# Reading a Helical Binding Surface on a PhoU Domain Protein

## The target surface

The surface this binder covers is mostly helical: a long greasy strip with charged residues along its edges, ending in a loop that supplies both backbone and side-chain partners. The target is a PhoU domain-containing protein from bacteria, and the binder is a small protein of three helices. Every structure, contact and outcome below is a model's prediction; none has been measured in an experiment.

Target sequence: MKAQYEERMQADLNEVRRKFQKVAVLVEDQVRDTVQALIGWDKDLANKVILGDRQVNRRIKQIDYLCHAFIIRHAPSAGHLRFASAVLRLNVALERIGDYAGTIGREVLQLTVPPRKVSLVISK

Starting binder, the first reference: MSERERERRERERERAPILLIIAEIALILIKGIRELIERGGEPSEAEVEELIRRADDALDLFDPVIAAFERGEPSADNREKLEDLAREIAQ

Co-folded model of the target and the binder:
């Protein structure tokens, strides 16, 4: 029935939203860890960031799959399609940011002198 | 110590501040992404386009800066561009 279709569509959309929110938090934590690794010259934390990039990349691929499956299964229109499309595009940005967090972690491992003190652009 | 060694150590000391600016820009972008999705409802196409544009501009600027690091020669010009971007995006 029509109500069951809408309920299933909304449930699938909510799952995409939930998983994307979770990955965005993981990527944010990765970037925060790179900031702490830089400030403290903390090579153990840098290694944690480098290792964590693999899990982030797997989750990003899952979100890409879920978005495409949502579009194929429901053929959504208007706002739901716009949302799924937005997630796909923002997912690409998240992947790039996660890759740079890993790159910065590798740069921290290569430092041979203490980092120069700098103020953050935004307040911690 | 030699003049060459002094210059190398100074360049290394400047790497961490530049990497920190990159990390802070990335953090601002992530927070923007989270705000769009966590707000509830569906973000407008204009909001998504602006955030993607900001992300692409920032991330495309990171590449040459990292490449210069790998050559051992980060430039003051690249650092200045990053600092300007960070101030702009933080508003």
């Amino acid at each position: 029935m029509k109500a069951q279709y809408e309920e299933r569509m909304q449930a699938d959309l909510n799952e995409v939203r939930r998983k994307f929110q979770k990955v965005a938090v993981l990527v944010e934590d990765q970037v925060r860890d790179t900031v702490q690794a830089l400030i403290g010259w903390d090579k153990d934390l840098a290694n944690k960031v480098i290792l964590g990039d693999r899990q982030v990349n797997r989750r990003i691929k899952q979100i890409d799959y879920l978005c495409h499956a949502f579009i194929i299964r429901h053929a959504p229109s208007a706002g739901h399609l716009r949302f799924a499309s937005a997630v796909l595009r923002l997912n690409v940005a998240l992947e790039r940011i996660g890759d740079y967090a890993g790159t910065i972690g590798r740069e921290v491992l290569q430092l041979t002198v203490p980092p120069r003190k700098v103020s953050l652009v935004i307040s911690k | 110590m030699s003049e060459r060694e002094r210059e190398r150590r100074e360049r290394e000391r400047e790497r961490a501040p530049i990497l920190l600016i990159i990390a802070e820009i990335a953090l601002i972008l992530i927070k923007g992404i989270r705000e769009l999705i966590e707000r509830g409802g569906e973000p407008s196409e204009a909001e998504v386009e602006e955030l993607i544009r900001r992300a692409d501009d920032a991330l495309d600027l990171f590449d040459p800066v990292i490449a210069a690091f790998e050559r051992g020669e980060p430039s003051a010009d690249n650092r200045e561009k990053l600092e300007d971007l960070a101030r702009e995006i933080a508003q």

In the starting model, the binder's first helix does most of the work. Its Ile33 and Ile37 meet the target's Phe20 and Leu90, its Leu27 covers the target's Val31, and its Glu12 reaches the target's loop at Thr112. The second helix lies along the target's Arg89, Arg96 and Tyr100. The third adds only small contacts near the target's Val121 and Ile122.

## The loop from Thr112 to Ile122

Problem: Would ordering R9V/E12I/D63N give a better binder than the reference? The first two positions are in helix 1, the third in helix 2.

Solution: No, a much worse binder is predicted, and the reference stays. Glu12 hydrogen-bonds to the side chain and backbone of the target's Thr112; Ile12 instead touches the target's Gln110 and Leu111. Val9 still packs on the target's Val113, and Asn63 keeps a hydrogen bond to the target's Tyr100. Isoleucine's side chain cannot hydrogen-bond, which may contribute, but the three changes are not separated.

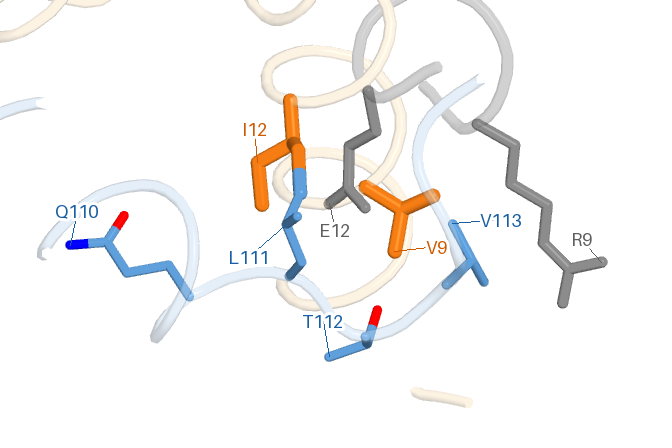
Close-up of E12I and R9V near the target's Gln110, Leu111, Thr112 and Val113, with the old side chains gray, the new ones orange and the target's residues blue. Dashes in these pictures mark polar contacts in a single prediction; the description keeps to bonds found in a majority of the models.

Problem: If R15F/E24V/G41D/R79A went into the binder, would the complex be more or less stable?

Solution: About equally stable, by prediction, so the reference stays. Glu24, in helix 1, packs on the target's Leu120 and Val121 and hydrogen-bonds to the backbone of Val121; Val24 holds none of this. Phe15 packs on the target's Glu107, where Arg15 had a salt bridge. Asp41 loses a backbone hydrogen bond to the target's Arg17, and position 79 has no steady contact either way. The contacts at position 24 look dispensable here, though gains and losses elsewhere could be offsetting each other.

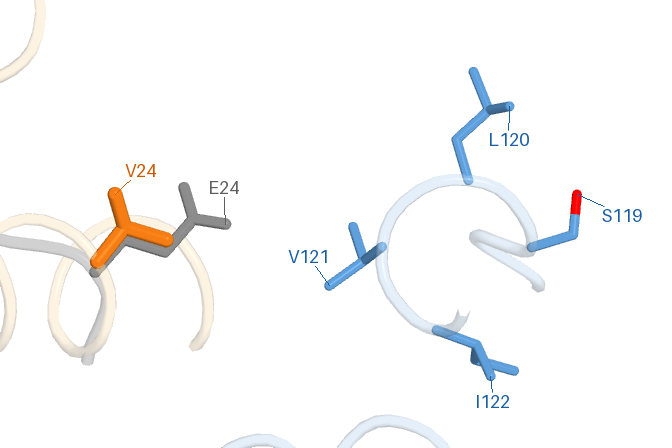
Close-up of E24V near the target's Ser119, Leu120, Val121 and Ile122.

Problem: Does E24W/D56E/L59Q/E70Y weaken the interaction between binder and target?

Solution: No, the interaction is predicted to be essentially unaffected, and the reference stays. Trp24 still packs on the target's Leu120 and exchanges Val121 for Ile122. In helix 2, Glu56 loses Asp56's salt bridge with the target's Arg96, Gln59 keeps only the Arg96 part of Leu59's contacts, and Tyr70 replaces a glutamate sitting near the target's like-charged Glu107. Relief of that repulsion may offset some of the losses.

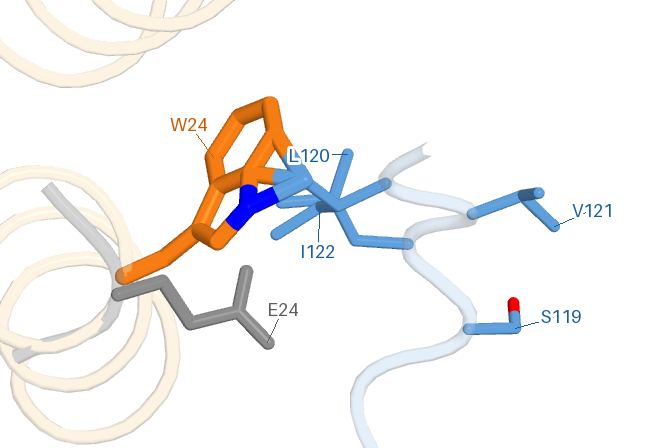
Close-up of E24W near the target's Ser119, Leu120, Val121 and Ile122.

Problem: If you tried R9Y/E12Y/K31I/F62Y, what outcome for binding would you anticipate?

Solution: A decline is predicted, so this candidate is set aside. Tyr12 packs on the target's Trp41 and Leu111 but makes none of Glu12's hydrogen bonds to Thr112. Tyr9 gives up the target's Val113 for a slight touch on Pro114. Ile31 removes a positive charge close to the target's Arg32, and Tyr62 still packs on the target's Tyr100. The lost polar contacts at Thr112 are a plausible cause, not an isolated one.

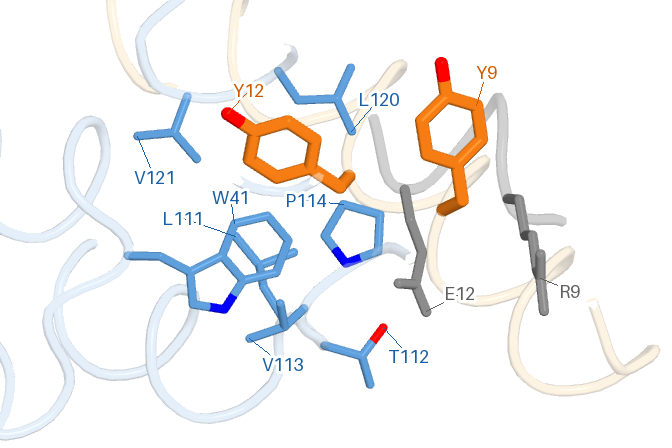
Close-up of E12Y and R9Y near the target's Trp41, Leu111, Thr112, Val113, Pro114, Leu120 and Val121.

Problem: Would E12D/A26G/E49Y/A55G be a gain or a loss for binding to the target?

Solution: A loss, the model predicts, and the reference stays. Asp12 keeps its hydrogen bonds to the target's Thr112, so those alone do not secure a good result. Elsewhere, Gly26 no longer packs on the target's Val31, Tyr49 loses Glu49's salt bridge with the target's Arg89, and Gly55 drops a faint contact with Ala93. Tyrosine lacks the negative charge that suits Arg89, which may be part of the cost.

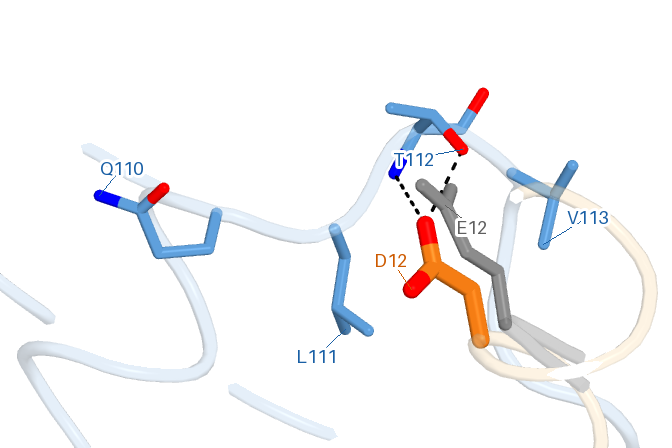
Close-up of E12D near the target's Gln110, Leu111, Thr112 and Val113.

Problem: Would ordering L19I/E24Q/A86M give a better binder than the reference?

Solution: No, an equivalent binder is predicted, and nothing is carried forward. Ile19 still packs on the target's Leu38 and Ile104, losing only Leu19's contact with Glu107. Gln24 makes just light contact from the target's Leu120 to Ser123, and Met86, in helix 3, loses Ala86's packing on Val121. Leucine and isoleucine are similarly greasy, which may be why position 19 accepts the exchange.

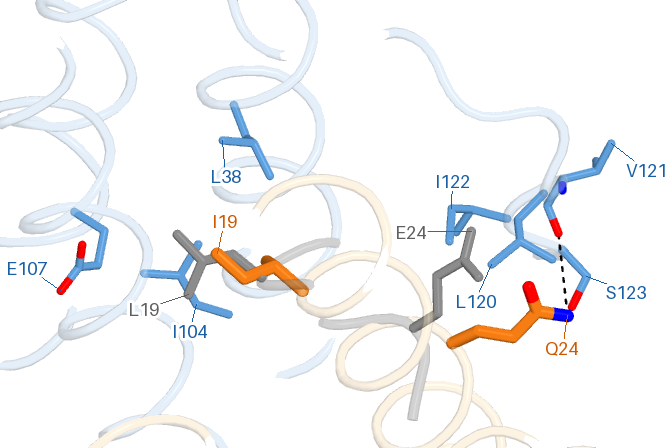
Close-up of E24Q and L19I near the target's Leu38, Ile104, Glu107, Leu120, Val121, Ile122 and Ser123.

## The helices at Tyr100 and Phe20

Problem: If A26S/G41E/L59F went into the binder, would the complex be more or less stable?

Solution: More stable, by prediction, and all three changes enter the reference. Phe59 keeps Leu59's packing on the target's Arg96, Ile97 and Tyr100 and adds Ala93. Ser26 still packs on the target's Val31, while Glu41 has no steady contact where Gly41 had a backbone hydrogen bond to Arg17. Asp56 and Asp60 lose their salt bridges with Arg96. The larger aromatic side chain may outweigh these losses, but the three changes were tested only together.

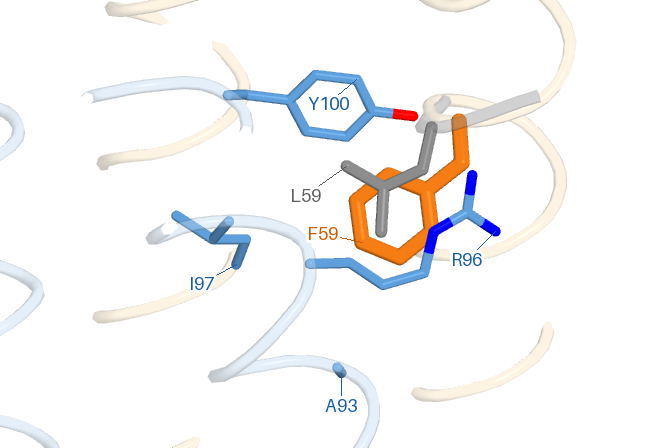
Close-up of L59F near the target's Ala93, Arg96, Ile97 and Tyr100.

Problem: Does R13H/I22M/I37V weaken the interaction with the target?

Solution: No, it is predicted to be essentially unaffected, and the reference stays. Val37 keeps its packing on the target's Phe20 and Gln21 and a backbone hydrogen bond to Gln21, but loses Phe83 and Leu90. His13 gives up the target's Val113 and gains a hydrogen bond to Arg116, which it still packs against. Met22 grazes the target's Ile104, as Ile22 did. Valine is smaller but still greasy, perhaps enough to hold position 37.

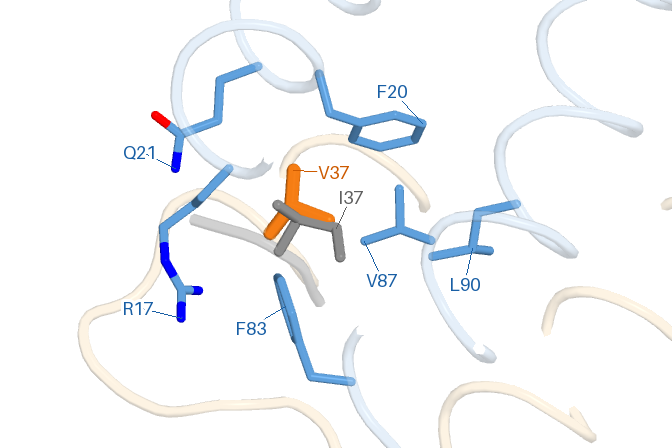
Close-up of I37V near the target's Arg17, Phe20, Gln21, Phe83, Val87 and Leu90.

Problem: If you tried E10Q/E24Y/I33V/E45Q, what outcome for binding would you anticipate?

Solution: Essentially no change is predicted, so the reference stands. Gln10 only brushes the target's Arg116, where Glu10 had a salt bridge. Tyr24 packs on the target's Leu120 and Ile122 without Glu24's hydrogen bonds to the loop backbone. Val33 keeps Phe20 but loses Leu90 and Leu94, and Gln45 touches the target's Arg82 as lightly as before. Neutral glutamine cannot form a salt bridge, yet its loss carries no visible penalty in this combination.

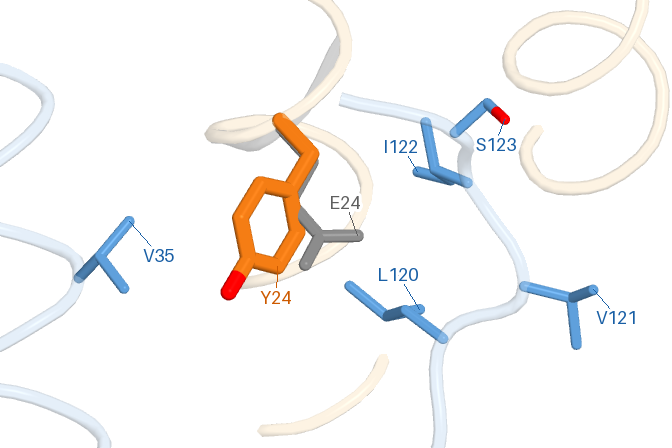
Close-up of E24Y near the target's Val35, Leu120, Val121, Ile122 and Ser123.

## The stretch from Glu28 to Val35, and Arg116

Problem: Would R9F/E10D/L27Y/K31E be a gain or a loss for binding to the target?

Solution: Neither one, according to the prediction, and the reference stays. Tyr27 keeps Leu27's packing on the target's Val31 and Arg32, and adds contact with Glu28 and a hydrogen bond to Arg32. Phe9 still packs on the target's Val113, but Asp10 loses the salt bridge with Arg116. Lys31 sat near the target's like-charged Arg32; Glu31 sits near its like-charged Glu28. One repulsion is probably traded for another.

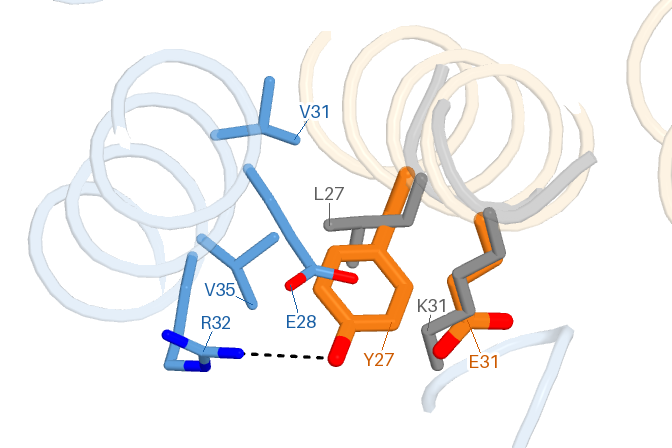
Close-up of L27Y and K31E near the target's Glu28, Val31, Arg32 and Val35.

Problem: Would ordering R13H/P17E/I33M/E38Q give a better binder than the reference?

Solution: Yes, a better binder is predicted, and all four changes are carried forward. Pro17 barely reached the target's Arg116; Glu17 forms a salt bridge with it and packs on Val118. His13 hydrogen-bonds to the backbone of the target's Pro114. Met33 keeps Phe20 and Leu94 while exchanging Leu90 for Ala93, and Gln38 adds a hydrogen bond to the target's Gln21. Glu17's negative charge suits Arg116, a likely help, but no single change can claim the gain.

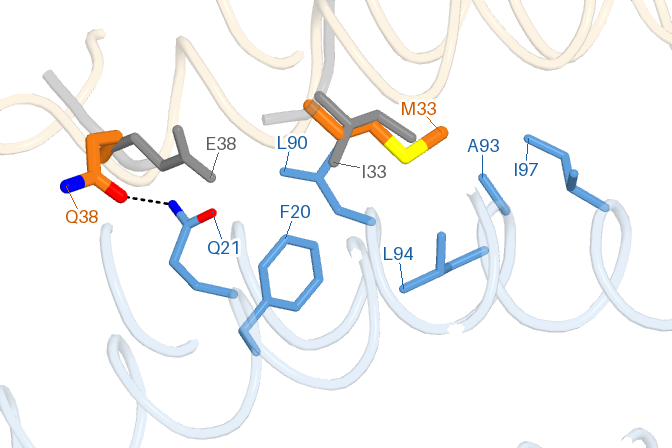
Close-up of I33M and E38Q near the target's Phe20, Gln21, Leu90, Ala93, Leu94 and Ile97.

Problem: If E10F/E24T/I25W went into the binder, would the complex be more or less stable?

Solution: Less stable, the model predicts, so the reference stays. Phe10 loses the salt bridge with the target's Arg116, and Glu17's salt bridge to the same arginine disappears too. Thr24 still packs on the target's Ile122, whereas Trp25 finds no steady partner. Phenylalanine has no charge to offer Arg116, which may matter, though these contacts do not settle which change is responsible.

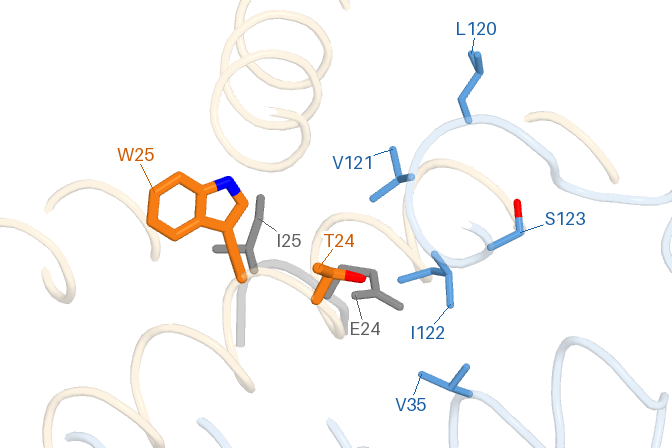
Close-up of E24T and I25W near the target's Val35, Leu120, Val121, Ile122 and Ser123.

Problem: Does E10R/E12F/L27F/L51T weaken the interaction between binder and target?

Solution: Yes, it is predicted to weaken it, and the reference stays. Phe12 packs on the target's Val113 but loses Glu12's hydrogen bonds to Thr112 and Val113. Arg10 loses the salt bridge with Arg116, and Thr51, in helix 2, barely meets the target's Leu90, on which Leu51 packed. Phe27 keeps every contact of Leu27. Phenylalanine's side chain cannot replace Glu12's hydrogen bonds, a likely but unisolated part of the loss.

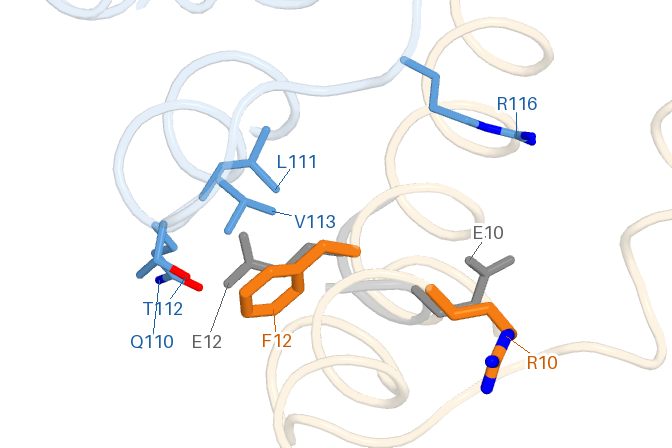
Close-up of E12F and E10R near the target's Gln110, Leu111, Thr112, Val113 and Arg116.

## The greasy strip from Ala24 to Ile97

Problem: If you tried H13Y/I30H/F69K, what outcome for binding would you anticipate?

Solution: A decline is predicted, and the reference is kept. His30 gains a hydrogen bond to the backbone of the target's Ala24 but loses Ile30's packing on Ile97. Tyr13 loses His13's hydrogen bond to Pro114, while Lys69 gains contact with the target's Glu107 and Gln110. Histidine is more polar than isoleucine, perhaps a poor match for this greasy strip, but the changes came together.

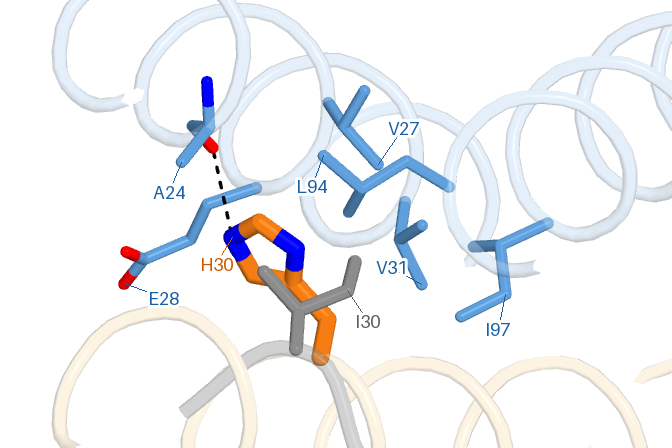
Close-up of I30H near the target's Ala24, Val27, Glu28, Val31, Leu94 and Ile97.

Problem: Would S26T/I28V/I37L/I52E be a gain or a loss for binding to the target?

Solution: Neither one is predicted, so the reference stays. Leu37 keeps the backbone hydrogen bond to the target's Arg17 and the packing on Phe20, Phe83 and Leu90, adding Val87. Thr26 moves from the target's Val31 to Ile97, and Val28 loses Ile122. Glu52 gives up Leu90 but forms a salt bridge with Arg89, while Glu49 loses its own. That exchange of opposite-charge pairs may help keep the balance.

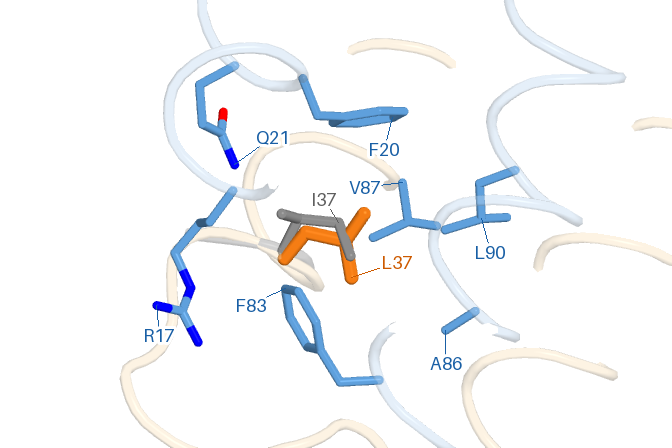
Close-up of I37L near the target's Arg17, Phe20, Gln21, Phe83, Ala86, Val87 and Leu90.

Problem: Would ordering E10R/A16I/L27V/D63M give a better binder than the reference?

Solution: No, an equivalent binder is predicted, and the reference stays. Val27 keeps Leu27's contacts with the target's Glu28, Val31 and Arg32 and adds Ile122. Ile16 packs on the target's Leu38, Leu111 and Pro115, but Met63 loses Asp63's salt bridge with Arg96 and hydrogen bond to Tyr100. The salt bridges from positions 10 and 17 to Arg116 vanish as well. New greasy contacts may compensate for the lost polar ones.

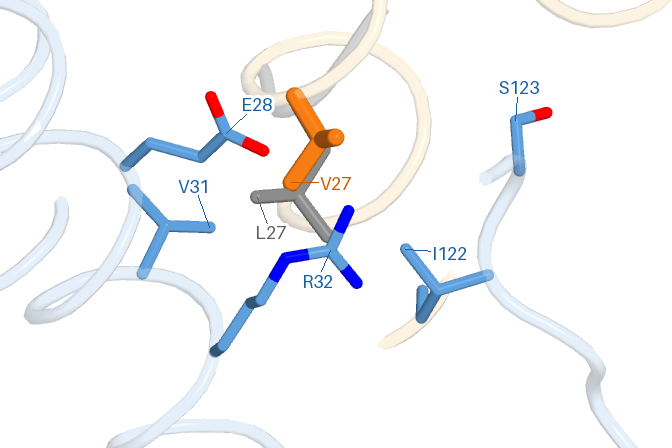
Close-up of L27V near the target's Glu28, Val31, Arg32, Ile122 and Ser123.

## What this target wants from a binder

The best design overall is the reference carrying A26S/G41E/L59F and R13H/P17E/I33M/E38Q, predicted to bind better than the start.

Final binder: MSERERERREREHERAEILLIIAEISLILIKGMRELIQRGEEPSEAEVEELIRRADDAFDLFDPVIAAFERGEPSADNREKLEDLAREIAQ

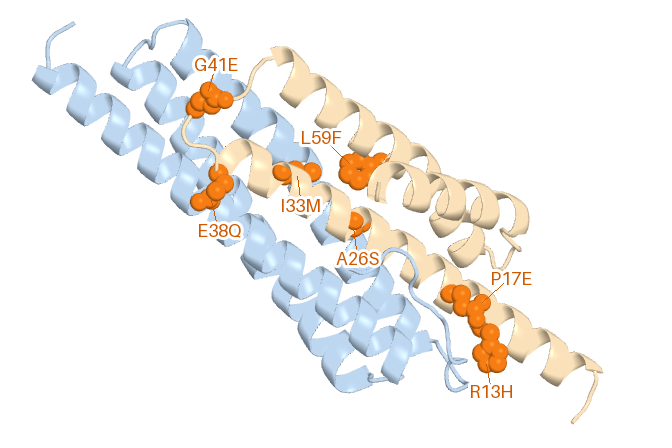
The whole final complex, with the target pale blue, the binder pale orange and the side chains that differ from the start shown as orange spheres.

The predictions favor a greasy first helix. Positions 27, 33 and 37 tolerate several hydrophobic side chains against the target's Val31, Phe20 and their neighbors, so exact shape seems less critical there than greasiness. Position 30 is better left as isoleucine than made histidine, with the doubt that histidine was tried only in company.

At the loop, keep Glu12: every replacement tried there, even aspartate, came in a candidate predicted to be worse. Position 24 is more forgiving, since valine, tryptophan, glutamine and tyrosine all appeared without a predicted loss.

Around Arg116, a negative side chain at position 17 is a sensible choice, but not a proven requirement. Losing the salt bridge from position 10 is sometimes neutral and sometimes accompanies a decline. On helix 2, a large aromatic at position 59 suits the patch formed by Ala93, Ile97 and Tyr100, and leucine at position 51 is a prudent choice beside Leu90.

Avoid trading Glu12's polar contacts for bulk, or stripping several anchoring contacts at once. Because changes arrived in groups, these are preferences to test one at a time.